# Mutating a nanobody against ribosomal protein uS15

The target is bacterial small ribosomal subunit protein uS15.

Target: MVEKKTTNIAEKNNSKKDVKKNDSGSSEFQVTVFTKRIKTLTEHLKINKKDHNTRRGLMRLVGKRKKILSYLKGKSTDRYDSIIKSLGLRR

Starting nanobody, numbered sequentially: QVQLQESGGGLVQAGGSLRLSCAKSGRGWRILVAGWFRQAPGKEREFVAAIDLEEVPANYADSVKGRFTILRDKGMNTAYLQMNSLEPEDTAVYYCAAVLKPPGSLRFKIFWGQGTQVTVSS

Predicted complex (target, then binder):
């Protein structure tokens, strides 16, 4: 049961509570996380241009962030604008 | 092995202040993003605040904006939630979440703490 260490609260969210149900700001946290992951992978790929596995992961993360941002924009334009400004994400 | 430990919860009168801490155990892992969430009895967990620990500014839920401040340790091992002007409606179990990157890996992992109770009495 290795999951116990990484699964204290997260296991309660494994079914589908992350983004789809709880919109009281979990979108902001997830966008912040995806943005950090994307930035880190982008910097890695500047040096390791032939790391195709990482490039595929980066594209997947960009897609996931776009979905969450679209959801947030539909839910609240003010929250969307706030997170975009906070993270430095421009059109 | 990495674990997050919340502390600083407790009972406080309305109008009071508390500072929650979220400390990372384990060496060699850096907290890149920290977040705070809370869950009141009978309610779903809700977002409180998040910050990229290398970049400013932070993000806050509207319900706590202006009253709560997420802070960080310069060593990037601890995140804090300064809670001012507390109200009974802030009563909840508060959870920290942290995104960490193991050394030599590009994979990020999200860790959650066990929660700390904050009770605000009138």
């Amino acid at each position: 049961m290795v999951e116990k260490k990484t699964t204290n609260i997260a296991e309660k969210n494994n079914s589908k509570k992350d983004v789809k149900k709880n919109d009281s700001g979990s979108s902001e946290f997830q966008v912040t996380v995806f943005t950090k992951r994307i930035k880190t992978l982008t910097e890695h790929l500047k040096i390791n241009k032939k790391d195709h596995n990482t490039r595929r992961g980066l594209m997947r993360l960009v897609g996931k962030r776009k979905k969450i941002l679209s959801y947030l924009k539909g839910k609240s334009t003010d929250r969307y604008d706030s997170i975009i400004k906070s993270l430095g994400l421009r059109r | 092995q990495v674990q997050l430990q919340e502390s600083g919860g407790g009972l406080v009168q309305a109008g009071g202040s508390l500072r929650l801490s979220c400390a990372k155990s384990g060496r060699g892992w850096r907290i890149l993003v920290a977040g705070w969430f809370r869950q009141a009895p009978g309610k779903e967990r809700e977002f409180v605040a998040a910050i990229d620990l290398e970049e400013v500014p932070a993000n806050y839920a509207d319900s706590v904006k202006g009253r709560f401040t997420i802070l960080r340790d310069k060593g990037m091992n601890t995140a804090y939630l300064q809670m001012n002007s507390l109200e009974p409606e802030d009563t909840a179990v508060y959870y920290c979440a942290a995104v960490l990157k193991p050394p030599g890996s590009l994979r990020f992992k999200i860790f959650w703490g066990q929660g700390t109770q904050v009770t605000v009495s009138s």

All structures and binding effects are computed predictions, not experimental measurements.

## Step 1: G35N, P57A, N59H, K109R

Problem: Binder Gly35 grazes target Phe29, Pro57 touches target Ser86, Asn59 contacts target Ile83 and Ser86, and Lys109 has no steady partner. What is these mutations' net effect on predicted binding?

Solution: A net loss, so the starting design remains the baseline. No reliable complex emerges, and no single mutation can be blamed.

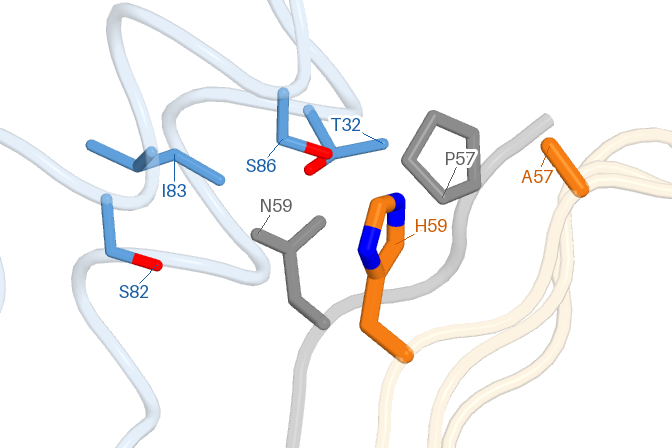
N59H and P57A near target Thr32, Ile83 and Ser86, with old side chains gray, new ones orange and target residues blue. Throughout, dashed lines are the polar contacts of just the one model drawn; some don't hold up in repeat predictions, and the text doesn't count them.

## Step 2: P57K

Problem: Binder Pro57, in CDR2, rests against target Ser86. What happens to modelled binding with lysine here?

Solution: It increases greatly, and P57K joins the baseline. The binder shifts, Lys57 meets target Leu87, and binder Asn59 moves its hydrogen bond from target Ser86 to Thr32. The new nonpolar contact or a freer backbone may outweigh repulsion from nearby target Lys39.

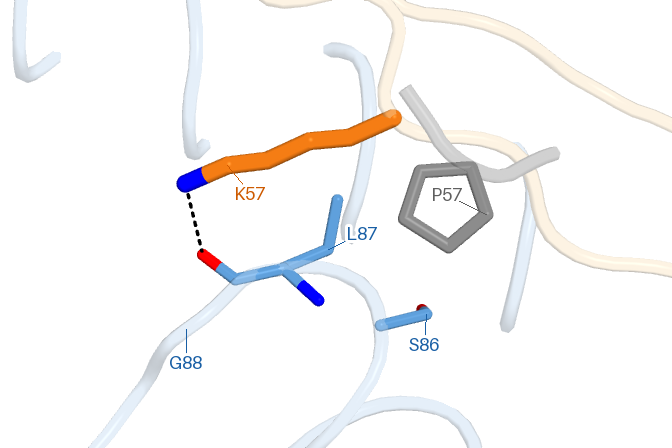
P57K beside target Ser86 and Leu87.

## Step 3: V99L

Problem: Binder Val99, in CDR3, touches target Val33. Is the leucine variant a weaker or stronger predicted partner?

Solution: Stronger, it appears, and V99L is kept. The binder repositions, and Leu99 reaches target Lys36 and Arg37 as well as Val33. Its extra length probably covers their hydrocarbon stems.

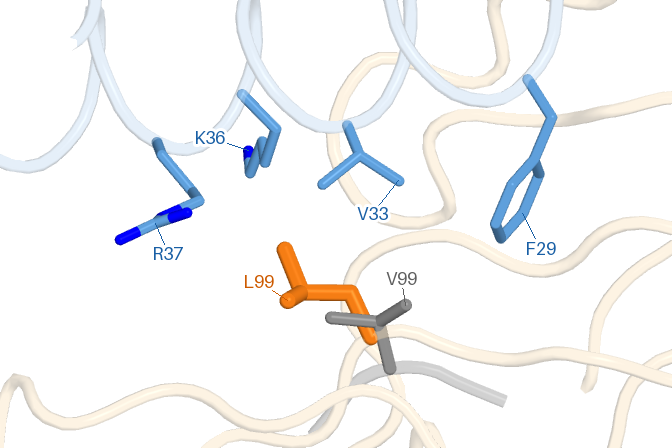
V99L with target Val33, Lys36 and Arg37.

## Step 4: A50I

Problem: Binder Ala50, in CDR2, lies against target Thr32. Does isoleucine reduce the modelled hold?

Solution: Yes, sharply, so it is discarded. Ile50 adds contact with target Phe29, but binder Phe47 loses its backbone hydrogen bond to target Ser24, and binder Asp52 and Glu54 lose packing against target Lys36. The bulk may displace neighboring residues.

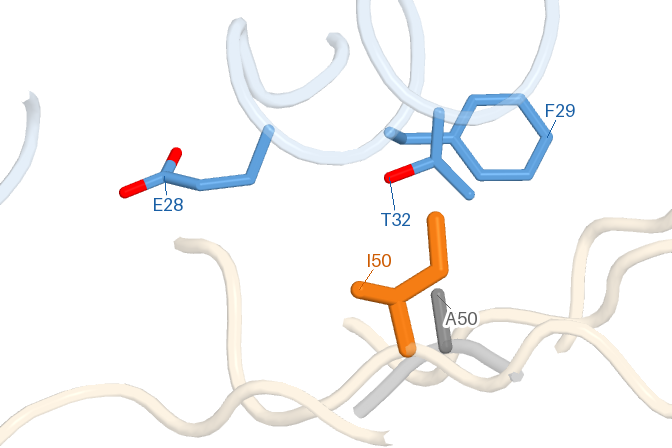
A50I with target Phe29 and Thr32.

## Step 5: D52E, E55D, P102R, K109Q

Problem: Binder Asp52 and Glu55 form salt bridges with target Lys36 and Lys39, respectively, while Pro102 and Lys109 lack steady partners. Is this variant predicted to be affinity-enhancing, affinity-reducing or neutral?

Solution: Affinity-enhancing, and all four mutations enter the baseline. Both bridges survive, and positions 102 and 109 remain unengaged. Binder Lys101, Leu106 and Phe108 gain target Thr40, Thr54 and Leu41, respectively. Better CDR3 seating may explain the gain, but credit cannot be divided.

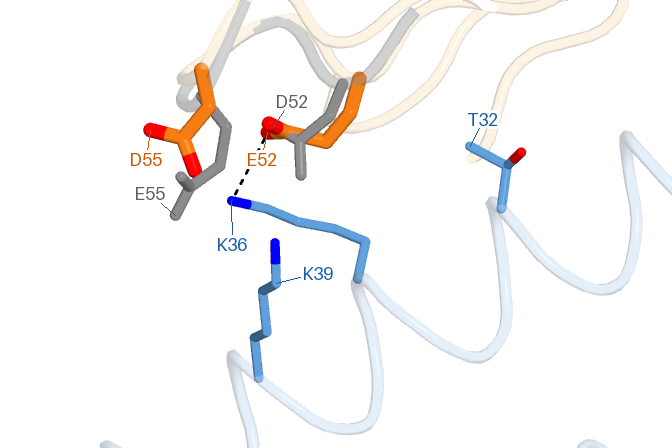
D52E and E55D with target Lys36 and Lys39.

## Step 6: V33R, N59I, A98L, L106Y

Problem: Binder Val33 contacts target Phe29, Thr32, Val33 and Lys36. Binder Asn59 meets target Thr32 and Ile83, Ala98 brushes target Phe29, and Leu106 touches target Leu41, His44 and Thr54. Is this set positive, negative or null for predicted affinity?

Solution: Strongly negative, most likely, and it is dropped. No dependable arrangement emerges. Burying arginine near target Lys36 could be costly, but is not tested alone.

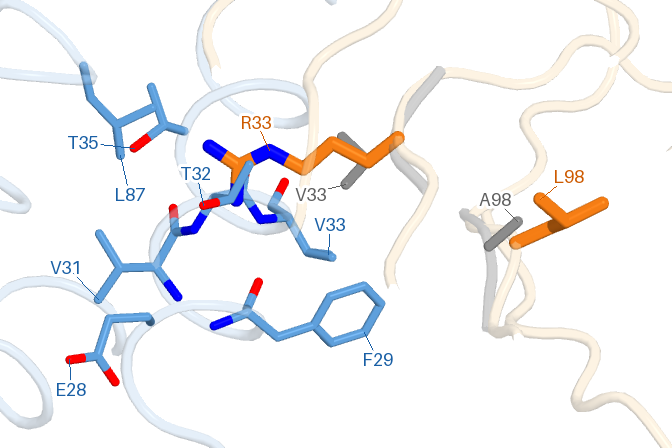
V33R and A98L, overlaid on the baseline pose, near target Phe29, Thr32 and Val33.

## Step 7: A34E, E52Q, N59Y, A97F

Problem: Binder Ala34 grazes target Phe29, and Ala97 sits against it. Binder Glu52 pairs with target Lys36, and Asn59 hydrogen-bonds to target Thr32. What is the net effect on computed binding?

Solution: A large loss, leaving the baseline unchanged. The binder's placement becomes uncertain. Lost charge pairing or crowding could each contribute.

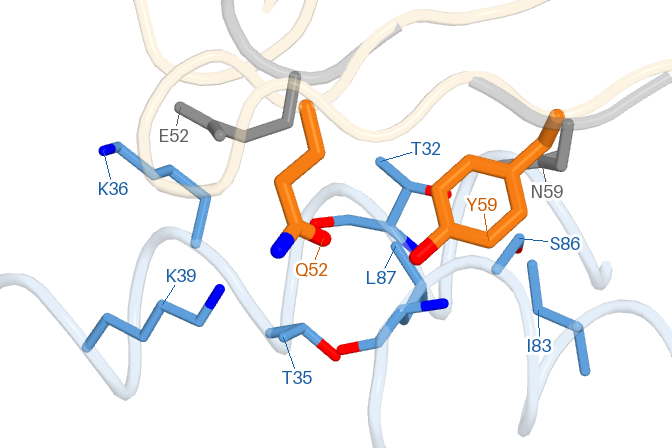
N59Y and E52Q, overlaid on the baseline pose, near target Thr32, Lys36 and Ile83.

## Step 8: A58G

Problem: Binder Ala58, in CDR2, only brushes target Ser86. What happens to predicted binding with glycine?

Solution: It decreases, so alanine stays. The faint contact persists, but binder Glu52 switches its salt bridge from target Lys36 to Lys39. Glycine may loosen the loop.

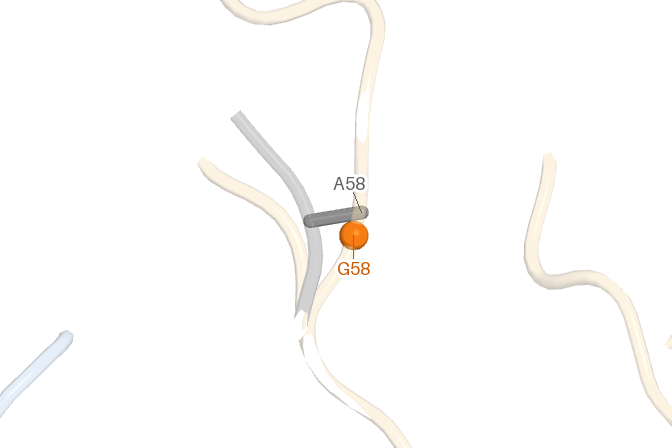
A58G, with no target residue close enough to draw.

## Step 9: A50S, D55E, F108Y, I110D

Problem: Binder Ala50 skims target Phe29 and Thr32, and Ile110 skims target Phe29 and Val33. Binder Asp55 pairs with target Lys39, and Phe108 covers target Arg37, Thr40 and Leu41. Is this variant a weaker or stronger modelled partner?

Solution: Much weaker, it appears, and it is rejected. In a shifted pose, Tyr108 hydrogen-bonds to target Thr40 but leaves Leu41, Glu55 turns to target Lys36, and Asp110 meets target Phe29. Together, the polar replacements probably suit these nonpolar surfaces poorly.

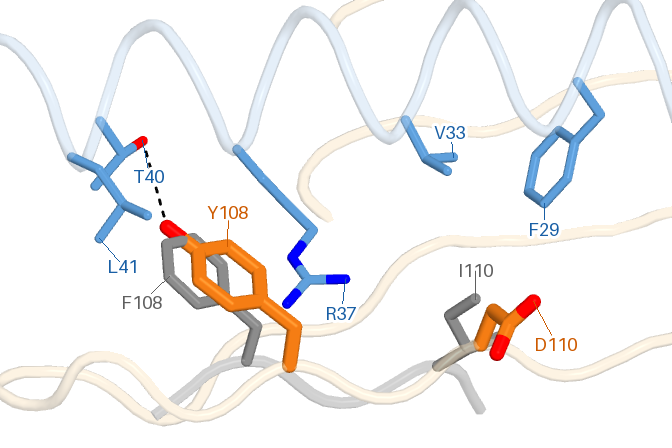
F108Y and I110D with target Phe29, Arg37, Thr40 and Leu41.

## Step 10: A34G

Problem: Binder Ala34, in CDR1, makes only glancing contact with target Phe29. Does glycine reduce the predicted hold?

Solution: No, it is about the same, and the baseline stands. Gly34 still grazes the ring, suggesting that the methyl group contributes little.

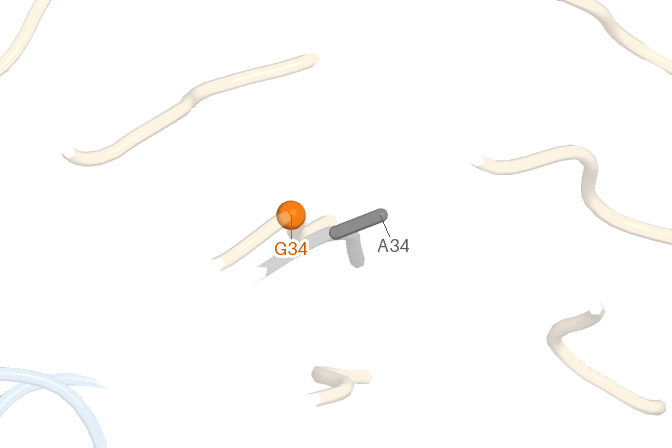
A34G, with no target residue near enough to show.

## Step 11: L32Y, G35T, D55Y, N59I

Problem: Binder Leu32 touches target Lys36, Gly35 skims target Phe29, Asp55 pairs with target Lys39, and Asn59 contacts target Thr32 and Ile83. Is this variant's computed affinity enhanced, reduced or unchanged?

Solution: Reduced, so it is set aside. The binder moves, with Tyr32 against target Lys36, Thr35 against Phe29, Tyr55 against Lys39, and Ile59 against Ile83 and Leu87. This packing may not repay the lost salt bridge and Thr32 hydrogen bond.

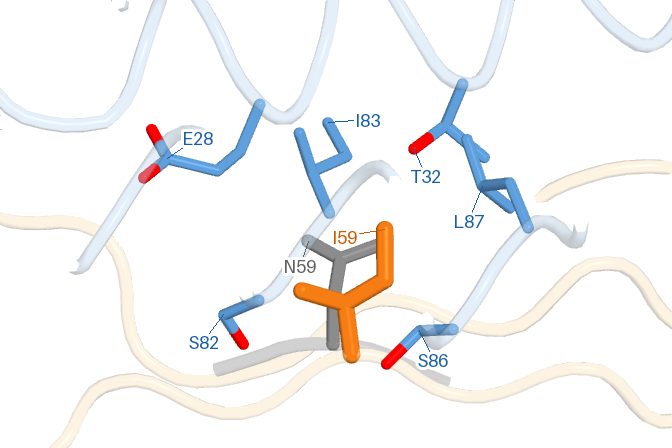
N59I among target Thr32, Ile83 and Leu87.

## Step 12: A50S

Problem: Binder Ala50 lightly touches target Phe29 and Thr32. Is serine alone positive, negative or null for modelled affinity?

Solution: Strongly negative, most likely, so alanine remains. Ser50 only grazes target Phe29, while binder Asp55 loses target Lys39 and binder Lys57 loses target Leu87. Since isoleucine also fares badly, the site seems to need something both small and nonpolar.

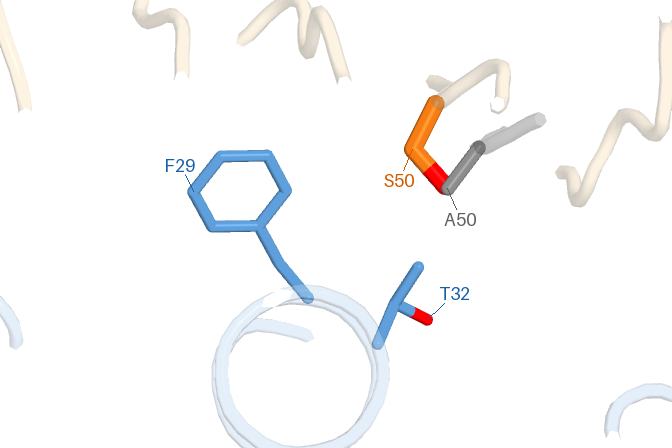
A50S beside target Phe29 and Thr32.

## Step 13: V33I

Problem: Binder Val33, in CDR1, nestles among target Phe29, Thr32, Val33 and Lys36. What is isoleucine's net effect on predicted binding?

Solution: A large loss, and valine stays. The binder shifts, Ile33 leaves target Phe29, and the salt bridge to target Lys39 breaks. The fit seems too snug for another carbon.

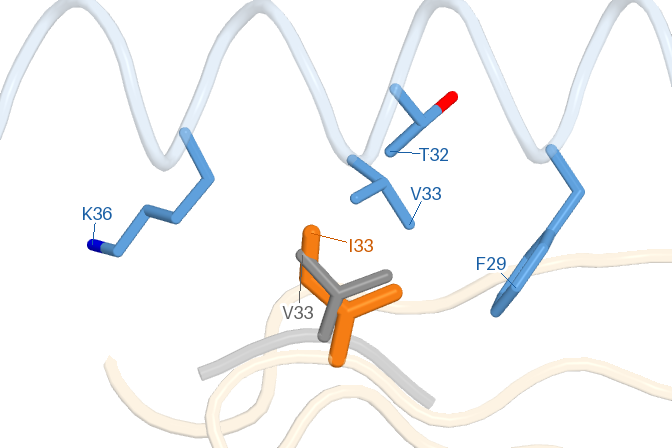
V33I among target Phe29, Thr32, Val33 and Lys36.

## Step 14: V33A, G35F, E52T, L106F

Problem: Binder Val33 and, faintly, Gly35 contact the target around Phe29. Binder Glu52 pairs with target Lys36, and Leu106 meets target Leu41, His44 and Thr54. What happens to computed binding?

Solution: It falls steeply, and the baseline holds. In an altered pose, Phe35 covers much of the surface that Ala33 vacates, Thr52 cannot form the salt bridge, and Phe106 misses target Thr54. Their separate costs are unknown.

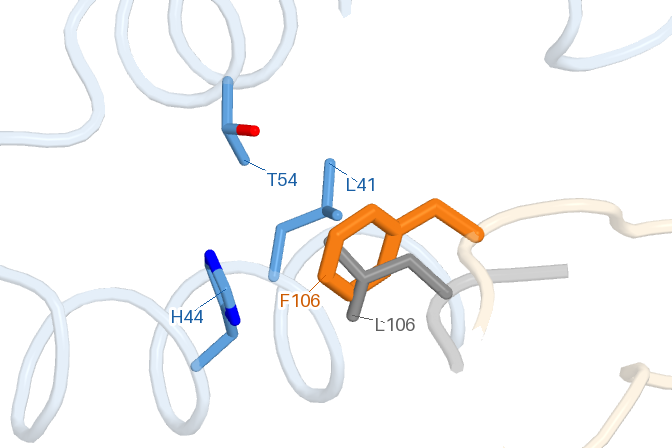
L106F with target Leu41, His44 and Thr54.

## Step 15: A97F

Problem: Binder Ala97, in CDR3, sits against target Phe29. Does phenylalanine alone make a weaker or stronger predicted partner?

Solution: Far weaker, it appears, so it is not kept. Phe97 still touches target Phe29, but the binder moves and its Val33 loses target Thr32 and Val33. The ring probably crowds the interface, which could also account for step 7.

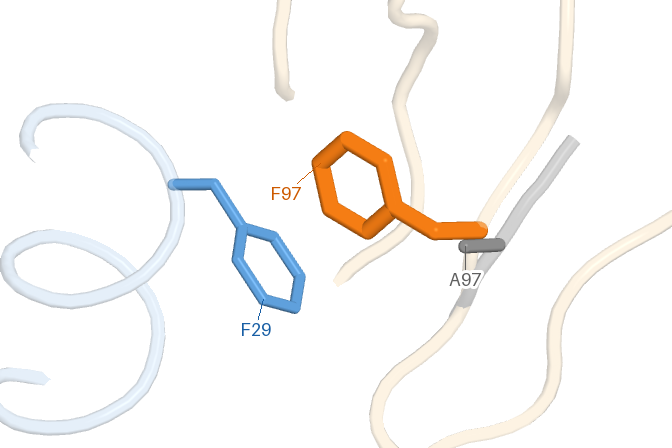
A97F against target Phe29.

## Step 16: L106D

Problem: Binder Leu106, in CDR3, lies across target Leu41, His44 and Thr54. Does aspartate reduce the modelled hold?

Solution: Yes, greatly, and leucine stays. Asp106 retains only target Leu41, the pose changes, and binder Glu52 loses its bridge to target Lys36. A short, charged side chain probably covers this patch poorly.

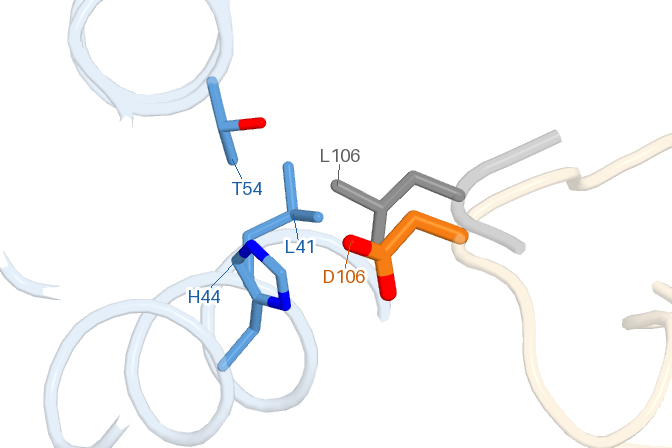
L106D beside target Leu41, His44 and Thr54.

## Step 17: K57V

Problem: Binder Lys57 rests against target Leu87. Is valine predicted to be affinity-enhancing, affinity-reducing or neutral?

Solution: Roughly neutral, so the baseline keeps lysine. Val57 also touches target Leu87, suggesting that step 2's gain does not require positive charge.

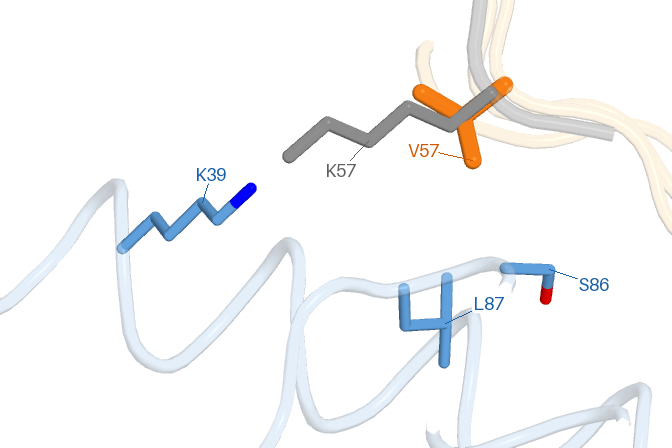
K57V near target Lys39, Ser86 and Leu87.

## The resulting design

The best design carries D52E, E55D, P57K, V99L, P102R and K109Q. Its interface is confidently modelled, and its predicted binding far exceeds the starting design's.

Final sequence: QVQLQESGGGLVQAGGSLRLSCAKSGRGWRILVAGWFRQAPGKEREFVAAIELEDVKANYADSVKGRFTILRDKGMNTAYLQMNSLEPEDTAVYYCAALLKRPGSLRFQIFWGQGTQVTVSS

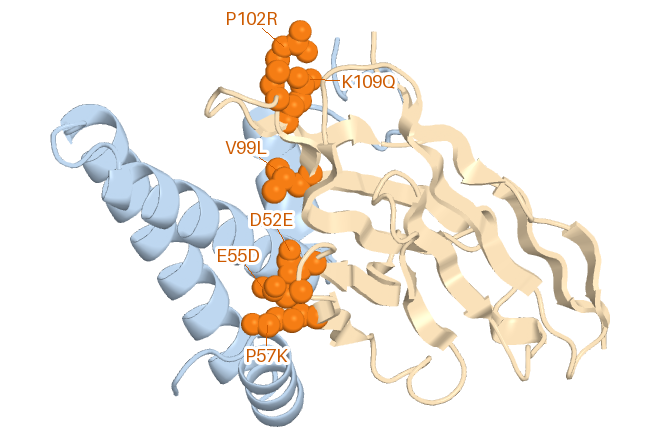
The final complex, with the target pale blue, the binder pale orange and mutated side chains as orange spheres.

## What this target wants

The predictions favor a close nonpolar fit around target Phe29, Thr32 and Val33: valine at binder position 33 and alanine at 50 and 97, alongside framework Phe37 and Phe47. In CDR3, they favor Leu99 against target Val33 and Arg37, with hydrophobic Leu106 and Phe108 around target Leu41.

In CDR2, the preferred design pairs acidic residues at 52, 54 and 55 with target Lys36 and Lys39, and keeps Asn59 hydrogen-bonded to target Thr32. Position 57 accepts lysine or valine against target Leu87.

The predictions argue against extra bulk at binder positions 33, 50 and 97, serine at 50, glycine at 58 and aspartate at 106.